Researcher: What is the target, and where on it does the binder sit?

Modeller: It is a beta-lactamase from Bacillota, possibly one domain of the full protein. Enzymes of this family break down beta-lactam antibiotics.
Target sequence: MLYEKILDVIDLKKLNCAFVIENLKTGEKIAYNENVVVPSASLIKIPIMMEILNQVKEGKLSLKQRITVNDNVKVPFSILNLLESGNSYTLKDIITLMIIQSDNTAANILMDLAGMDNVNNYVKNLEIKNTVLQRKMMDSQARKEGRENKTTAADMAKFFEIIYKGEKAKESHSVIMKNILTAQLDNSVMRLNIPDDTLIAHKTGDLDGISHDAGIVYLPNVDYIFCGLTWDAVTNNFARETIGKISKIAYDYFISL

The site combines helical residues between Y164 and A183, strand residues around Y218, L219, V222 and D223, and loops carrying N187, D196 and L199. Oily patches at V175 and L199 lie among charges: K165, K170 and K178 are positive, while E171, D196 and D223 are negative.

Researcher: The binder is a nanobody of 119 residues, numbered straight along its chain.
Starting design: QVQLAETGGGLVQPGGARTLSCAASESLSGFPWLGWYRQAPGKPRELVAEIISSGYPIYGDSLKGRFTISRDNAANTVNLQMNNLAPEDTALYYCNAVKGKRGLLTNYWGQGTQVTVSS

Modelled complex:
Amino acid sequence: MLYEKILDVIDLKKLNCAFVIENLKTGEKIAYNENVVVPSASLIKIPIMMEILNQVKEGKLSLKQRITVNDNVKVPFSILNLLESGNSYTLKDIITLMIIQSDNTAANILMDLAGMDNVNNYVKNLEIKNTVLQRKMMDSQARKEGRENKTTAADMAKFFEIIYKGEKAKESHSVIMKNILTAQLDNSVMRLNIPDDTLIAHKTGDLDGISHDAGIVYLPNVDYIFCGLTWDAVTNNFARETIGKISKIAYDYFISL
Amino acid sequence: QVQLAETGGGLVQPGGARTLSCAASESLSGFPWLGWYRQAPGKPRELVAEIISSGYPIYGDSLKGRFTISRDNAANTVNLQMNNLAPEDTALYYCNAVKGKRGLLTNYWGQGTQVTVSS
């Protein structure tokens, strides 16, 4: 059975794991530890993007508005941090970098633009209960004070259900999110053991001992949600490999249908 | 080289209907995403409809109910049924197909077919 095959590749002596796998054609799902609240790592960039697009829908922002990136906003793990100061990019460009490169400067700019309280209110209005944005990227003082970005596998599945079905968003914004997420350049986690030409709309996240990947896998006869979260891992490479194995088992199951 | 060819455009009276068809040089089953976009003069290209390989359709804003996208695997086409056409629907309509490799997306576009709704 699919559930038991997945559990067989999770070595609980070396990490903790949660997953949700949902057939988007039938609505059937399997889940494990899906409500365990963990640090989100960069998975929090999903609701950030969703609230930004909600503000675009409300007329408060425009995808074509330009944002100037100066030295005062730059943080590590960011292409924008490596580029010359004073350049401007569209809002859509900044969203794209936040997602496909996990650009932390882009994420912090978008949090300032949206307002962290607005992101959290958006999440609450979706009735998503265990996801909270409490700090900026690279904010080590906030982490020392106990403020952490958090989510669950179940909450991530709900975000991707909303993205897939186009609920609560403009249809054109759902396609924008799908296209950006599918241009994801981190192929080291859920894609690790599945074909390169499979389209996957997803977001990865990494912190010390944490590796996450969550998204939608598009197949010829069925699409499915995959959310794999790991924490307290002996190494991040082991965590990525574990998610890769789970993802391969799910892929083989769905491609056979 | 994937080639896409649109047919079915032309002049239409207000309130009329039209079906656009897109044929491909290779099997459409190899394309996870197929769609229709349109561009009116002086305006950006916009989504009309997309159908993913599972058959799930996505429509552009305010087009659901009037427009229906379908995939015909036997004919190797992706089709757009347009009903209750208005002058605002006048545009060049493009077929689109998407492939990707490790996040590097490739969009294939047809040359487009003109739909003109008389005023």
């Amino acid at each position: 059975m699919l559930y038991e095959k997945i559990l067989d590749v999770i070595d609980l002596k070396k990490l903790n794991c949660a997953f949700v796998i949902e057939n988007l054609k039938t609505g059937e799902k399997i889940a494990y530890n899906e409500n365990v609240v963990v640090p989100s790592a960069s998975l929090i960039k999903i609701p950030i993007m969703m609230e930004i697009l909600n503000q675009v829908k409300e007329g408060k922002l425009s995808l074509k508005q330009r944002i100037t990136v100066n030295d005062n906003v730059k943080v590590p793990f960011s292409i924008l941090n490596l580029l010359e100061s004073g350049n401007s990019y569209t809002l859509k460009d900044i969203i794209t970098l936040m997602i496909i490169q996990s650009d932390n400067t882009a994420a912090n700019i978008l949090m300032d633009l949206a307002g962290m309280d607005n992101v959290n209110n958006y999440v609450k209005n979706l009735e998503i209960k265990n996801t909270v944005l409490q700090r900026k990227m690279m904010d080590s003082q906030a982490r020392k004070e106990g403020r952490e970005n958090k989510t669950t596998a179940a909450d991530m599945a709900k975000f991707f259900e909303i993205i897939y079905k186009g609920e609560k968003a403009k249809e054109s914004h759902s396609v924008i999110m799908k296209n950006i997420l599918t241009a994801q350049l981190d192929n080291s986690v859920m894609r690790l053991n599945i074909p390169d030409d499979t389209l996957i709309a997803h977001k990865t996240g990494d912190l010390d001992g944490i590796s996450h990947d969550a998204g939608i896998v598009y197949l010829p006869n069925v699409d499915y949600i995959f959310c794999g979260l790991t924490w307290d891992a002996v190494t991040n490479n082991f965590a990525r490999e574990t998610i890769g194995k789970i993802s391969k088992i799910a892929y083989d199951y769905f491609i056979s249908l | 080289q994937v080639q896409l060819a649109e047919t079915g455009g032309g002049l239409v009276q207000p309130g009329g209907a039209r079906t656009l068809s897109c044929a491909a040089s290779e099997s459409l089953s190899g394309f996870p995403w197929l769609g229709w976009y349109r561009q009116a003069p002086g305006k950006p290209r916009e989504l009309v409809a997309e159908i993913i390989s599972s058959g799930y359709p996505i429509y552009g804003d305010s087009l659901k109910g009037r427009f229906t996208i379908s995939r015909d695997n036997a004919a190797n086409t992706v089709n757009l049924q347009m009903n209750n056409l208005a002058p605002e629907d006048t545009a060049l309509y493009y077929c689109n197909a998407v492939k990707g490799k490790r996040g590097l997306l490739t969009n294939y576009w047809g040359q487009g077919t003109q739909v003109t709704v008389s005023s």

What supports the statements about binding?

Modeller: Every structure and every binding outcome here is computed from models; none has been measured in a laboratory.

Researcher: The first mutant combines Y56->W and Y59->R in CDR2 with R102->D in CDR3. In the starting design, Y56 rests against target Y164, Y59 only grazes E171, and R102 forms a salt bridge with D196. What happens?

Modeller: Predicted affinity decreases sharply, so the starting design remains the best design so far. R102 also touches N187, and its backbone hydrogen-bonds to N187 and D196. The mutant has no reliable predicted placement, so its new contacts can't be read. A likely contributor is R102->D, which puts a negative charge where a positive one had faced D196, but the three mutations aren't separated.

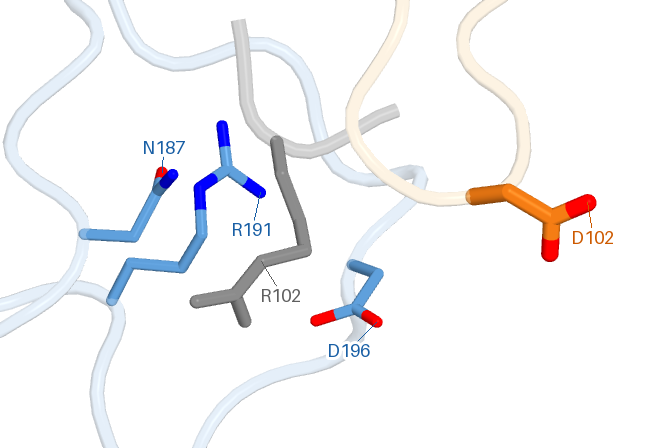
Close-up of R102->D laid onto the earlier design's pose, with the old side chain gray, the new one orange and target residues N187, R191 and D196 blue. Here and below, any dashes link polar atoms that lie close in one sampled model; a bond that most other predictions lack is treated as absent in the text.

Researcher: Now a single mutation in CDR3, L105->V. L105 lies against target T182. Does a slightly smaller oily side chain serve there?

Modeller: This mutant is predicted to bind much worse, and the best design so far is unchanged. Valine is still oily but shorter, so it may reach T182 less well. That is a thin explanation for so large a drop, and without a dependable pose the contacts can't settle it.

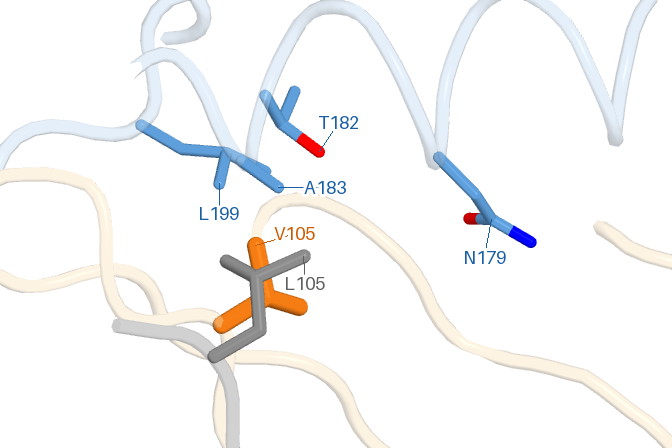
Close-up of L105->V with target residues N179, T182, A183 and L199.

Researcher: Next, L105->H is joined by two CDR2 mutations, I58->N + Y59->N. I58 lightly touches V175 and K178 on the target, and Y59 is at the edge near E171.

Modeller: The triple mutant is far inferior by the score, and nothing is carried forward. All three positions become more polar or lose bulk, and again the model finds no trustworthy pose. Losing oily surface at 58 and 105 may hurt, but the combination can't say which mutation matters most.

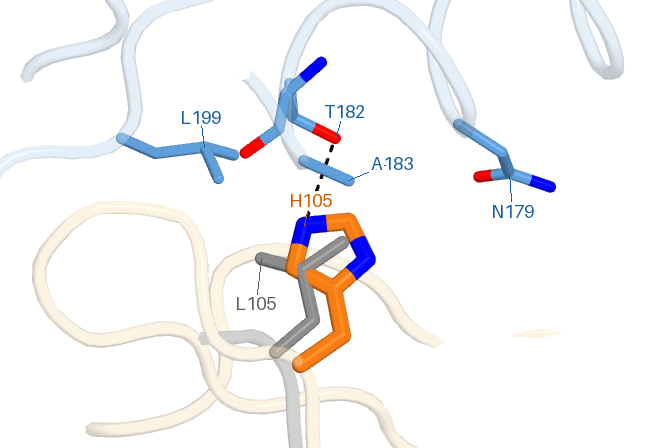
Close-up of L105->H with target residues N179, T182, A183 and L199.

Researcher: The following mutant has W33->I in CDR1, I52->T in CDR2 and K101->Y in CDR3. W33 spans K178, T182, L199 and Y218 on the target; I52 touches Y164 and Y218; K101 lies along D196.

Modeller: It is predicted to bind better, and all three mutations are carried forward. I33 keeps only the contact with L199. T52 stays against Y218 and gains a hydrogen bond to D223, while Y101 stays against D196 and hydrogen-bonds to it. Nearby, E50 now touches V175, Y56 reaches K165 and I58 meets E171. The new polar contacts with two acidic residues may outweigh the tryptophan's lost surface, though the mutations were only tested together.

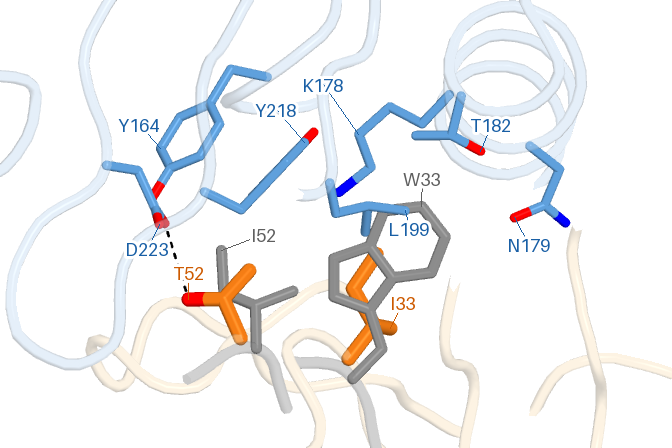
Close-up of W33->I and I52->T with target residues Y164, K178, N179, T182, L199, Y218 and D223.

Researcher: On that background, consider L104->T in CDR3. L104 makes only a light contact with target L185.

Modeller: The mutation is predicted to weaken binding, so L104 stays. T104 has no lasting contact with the target. D61 also loses its hydrogen bond to the backbone of S172, and L105 loses A183. S54 gains K25 and Y101 gains D197, evidently without compensating. The likeliest reason is that threonine is less oily than leucine and suits the neighborhood of L185 less well.

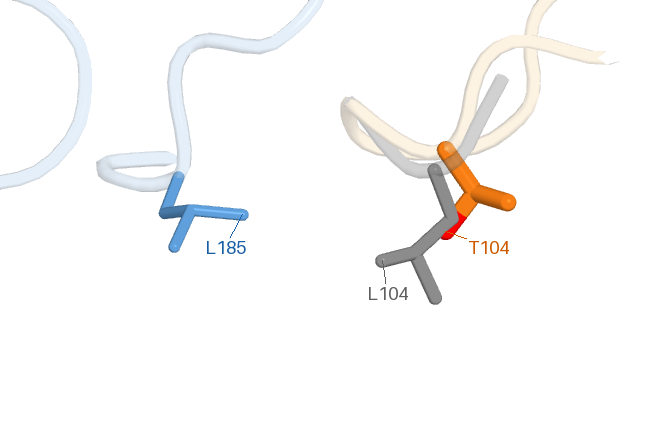
Close-up of L104->T with target residue L185.

Researcher: Another CDR2 mutant has T52->V + Y56->K + Y59->L. At this stage T52 hydrogen-bonds to D223, Y56 lies against Y164 and K165, and Y59 still only brushes E171.

Modeller: Predicted affinity drops by a large margin, and the best design so far stands. No confident interface emerges for the mutant. Valine can't make the side-chain hydrogen bond that T52 made to D223, and lysine brings a positive charge close to K165 in place of an aromatic ring. Either could contribute; the test doesn't divide the blame.

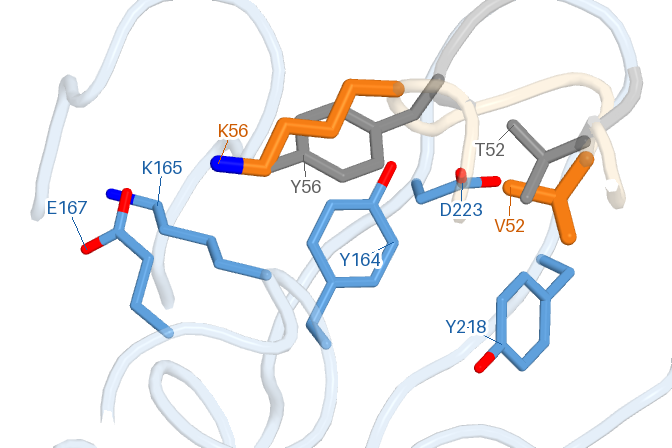
Close-up of Y56->K and T52->V laid onto the earlier design's pose, with target residues Y164, K165, E167, Y218 and D223.

Researcher: What about I58->L alone? This CDR2 side chain now touches E171 and V175.

Modeller: It is superior by the score, and L58 is carried forward. Leucine keeps both contacts and adds one with K178. D61, in the framework, loses its hydrogen bonds to the backbones of E171 and S172, so the change isn't pure gain. The two side chains are equally large and oily, so the benefit probably comes from how leucine's different shape fits against V175 and K178.

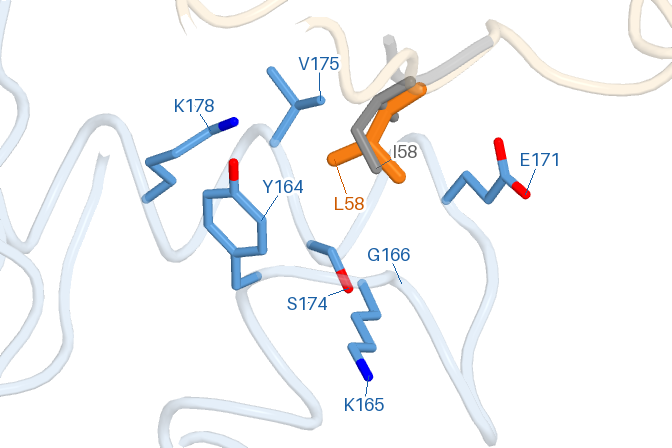
Close-up of I58->L with target residues Y164, K165, G166, E171, S174, V175 and K178.

Researcher: Y56->R is tested by itself next. Y56 lies against Y164 and K165, and its side chain hydrogen-bonds to the backbone of K165.

Modeller: This single mutation is predicted to diminish binding severely, so Y56 is retained. The model can't place the mutant with confidence. Arginine removes the aromatic ring beside Y164 and brings a positive charge towards the positive K165, a plausible source of the loss.

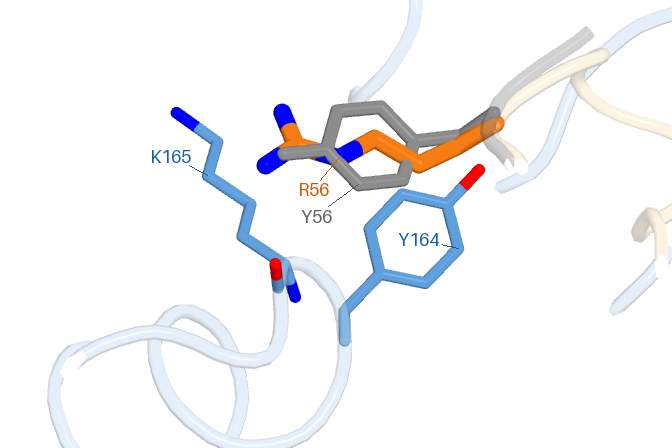
Close-up of Y56->R laid onto the earlier design's pose, with target residues Y164 and K165.

Researcher: L105->V returns, this time in the improved background, where L105 touches both T182 and A183.

Modeller: Predicted binding is essentially unchanged, so the best design so far keeps L105. V105 holds on to T182 but gives up A183. The same mutation was heavily penalized in the starting design, so its effect seems to depend on the surrounding interface. The contacts don't show why.

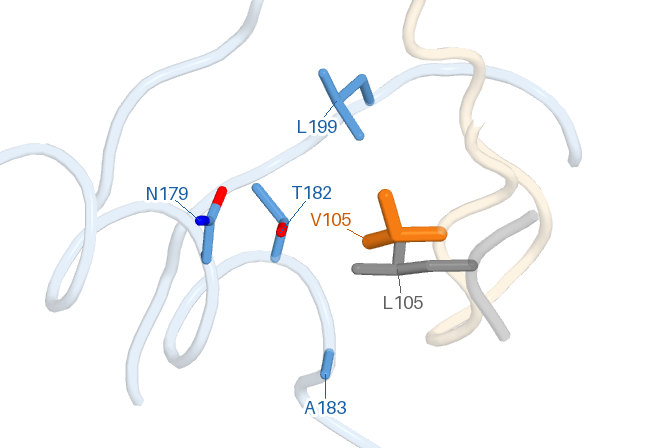
Close-up of L105->V in the newer background, with target residues N179, T182, A183 and L199.

Researcher: Now three CDR2 mutations together: S53->Y + S54->Y + Y56->E. S53 touches P220 and hydrogen-bonds to the backbone of L219. S54 hydrogen-bonds to D223, through both its side chain and its backbone.

Modeller: The mutant is predicted to bind far worse, and none of it is kept. No reliable pose is available. Two small serines become bulky tyrosines, which may crowd the surface around P220 and D223, while Y56->E removes the ring beside Y164. The individual effects remain unknown.

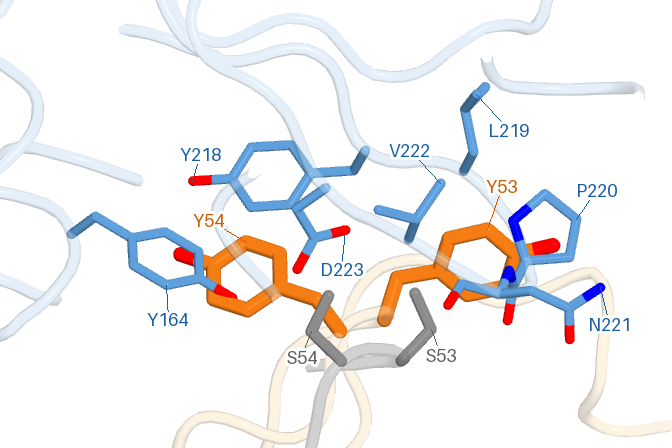
Close-up of S54->Y and S53->Y laid onto the earlier design's pose, with target residues Y164, Y218, L219, P220, N221, V222 and D223.

Researcher: The next mutant pairs S29->Y in CDR1 with E50->Y and L58->E in CDR2. S29 just reaches P220, E50 forms a salt bridge with K178, and L58 covers E171, V175 and K178.

Modeller: Predicted affinity falls steeply, leaving the best design so far as it was. The mutant's contacts can't be assigned with confidence. E50->Y removes the negative partner of K178, and L58->E sets a negative charge near E171. Both are reasonable suspects, but neither is isolated.

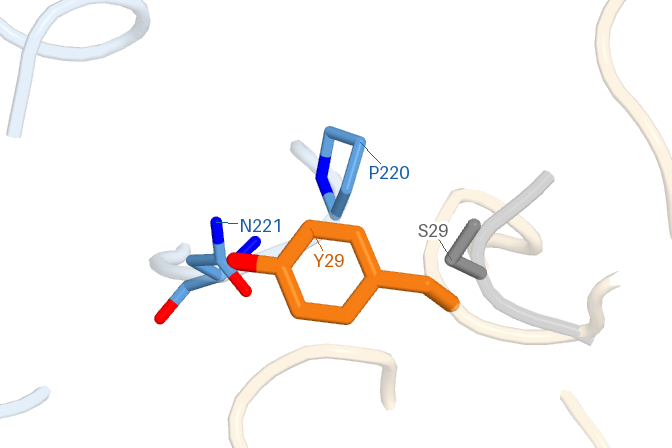
Close-up of S29->Y laid onto the earlier design's pose, with target residues P220 and N221.

Researcher: How does S53->D + Y101->D + L104->F fare? S53 is by L219 and P220, Y101 hydrogen-bonds to D196, and L104 skims L185.

Modeller: It is greatly inferior by the score, so all three original residues remain. There is no dependable pose to compare. Y101->D would set a negative charge near D196, where repulsion is likely. What the changes at 53 and 104 contribute can't be told.

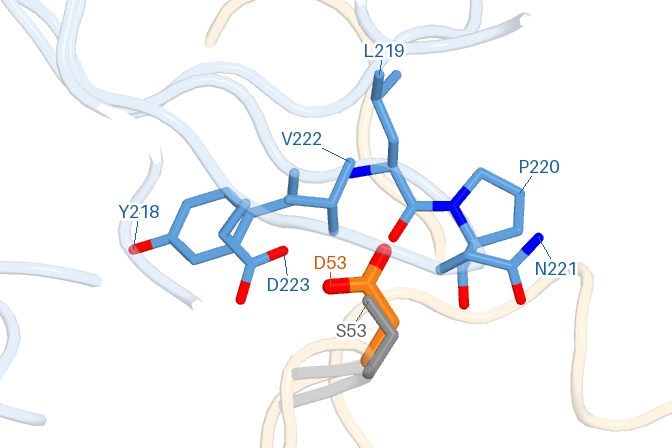
Close-up of S53->D laid onto the earlier design's pose, with target residues Y218, L219, P220, N221, V222 and D223.

Researcher: A different trio is L34->M in CDR1, S53->A in CDR2 and V98->R in CDR3. Neither L34 nor V98 has a steady contact with the target.

Modeller: The trio is predicted to strengthen binding, and all three mutations are carried forward. R98 gains a hydrogen bond to N179. A53 stays against P220 but loses the hydrogen bond to the backbone of L219, and M34 still has no steady target contact. The new bond from R98 is the clearest gain on view, though the test doesn't prove it is the cause.

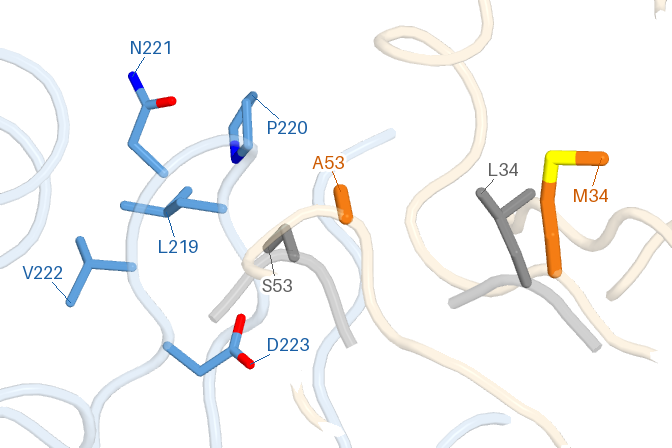
Close-up of S53->A and L34->M with target residues L219, P220, N221, V222 and D223.

Researcher: Finally for CDR2, L58->T. L58 now lies against E171 and V175.

Modeller: It is predicted to bind worse, and L58 stays. T58 keeps V175 and gains a hydrogen bond to K178, but loses E171. D61 recovers its hydrogen bonds to the backbones of E171 and S172, yet its negative charge now sits close to that of E171. Elsewhere, E50 loses its salt bridge with K178, L47 loses S172, and Y56 loses its bond to the backbone of K165. Threonine's smaller oily surface probably costs more than its new hydrogen bond returns.

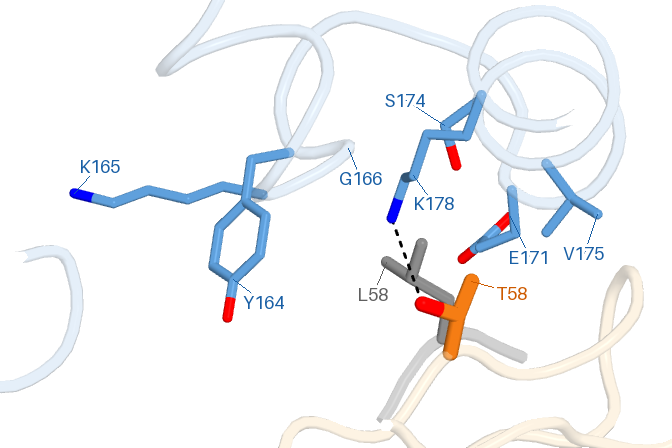
Close-up of L58->T with target residues Y164, K165, G166, E171, S174, V175 and K178.

Researcher: Which design finishes as the best?

Modeller: The one carrying W33->I, L34->M, I52->T, S53->A, I58->L, V98->R and K101->Y. Its predicted affinity is far higher than the starting design's, and its modelled interface is confident.
Final design: QVQLAETGGGLVQPGGARTLSCAASESLSGFPIMGWYRQAPGKPRELVAEITASGYPLYGDSLKGRFTISRDNAANTVNLQMNNLAPEDTALYYCNARKGYRGLLTNYWGQGTQVTVSS

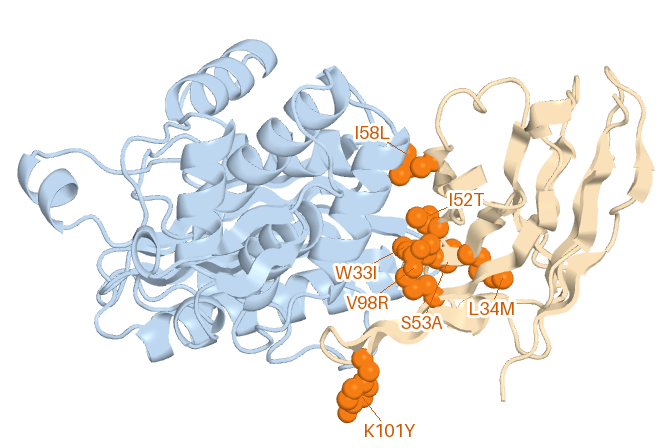
The whole final complex, with the target pale blue, the binder pale orange and the side chains that differ from the start shown as orange spheres.

Researcher: So what does this target want from a binder?

Modeller: The predictions favor an aromatic side chain at 56, where Y56 meets Y164 and K165; arginine alone there is strongly disfavored. Position 58 wants an oily side chain against V175: leucine beats isoleucine, and threonine is worse.

Charge should complement the target. E50 pairs with K178, D61 with K170, K64 with E171 and R102 with D196. Losing the charge at 50 or reversing it at 102 coincides with large predicted losses, though always alongside other mutations.

Near the acidic D196 and D223, hydrogen-bonding side chains such as Y101 and T52 appear in the best design. Position 53 seems to prefer something small: alanine belongs to a successful trio, while tyrosine and aspartate appear only in failing ones. R98 offers a useful-looking bond to N179, also untested alone.

In CDR3, leucine is favored over threonine at 104. At 105 an oily residue looks sensible, but the verdict on valine changes with the background. Avoid positive charge beside K165, negative charge beside D196 or E171, and the assumption that one added hydrogen bond repays lost oily contact.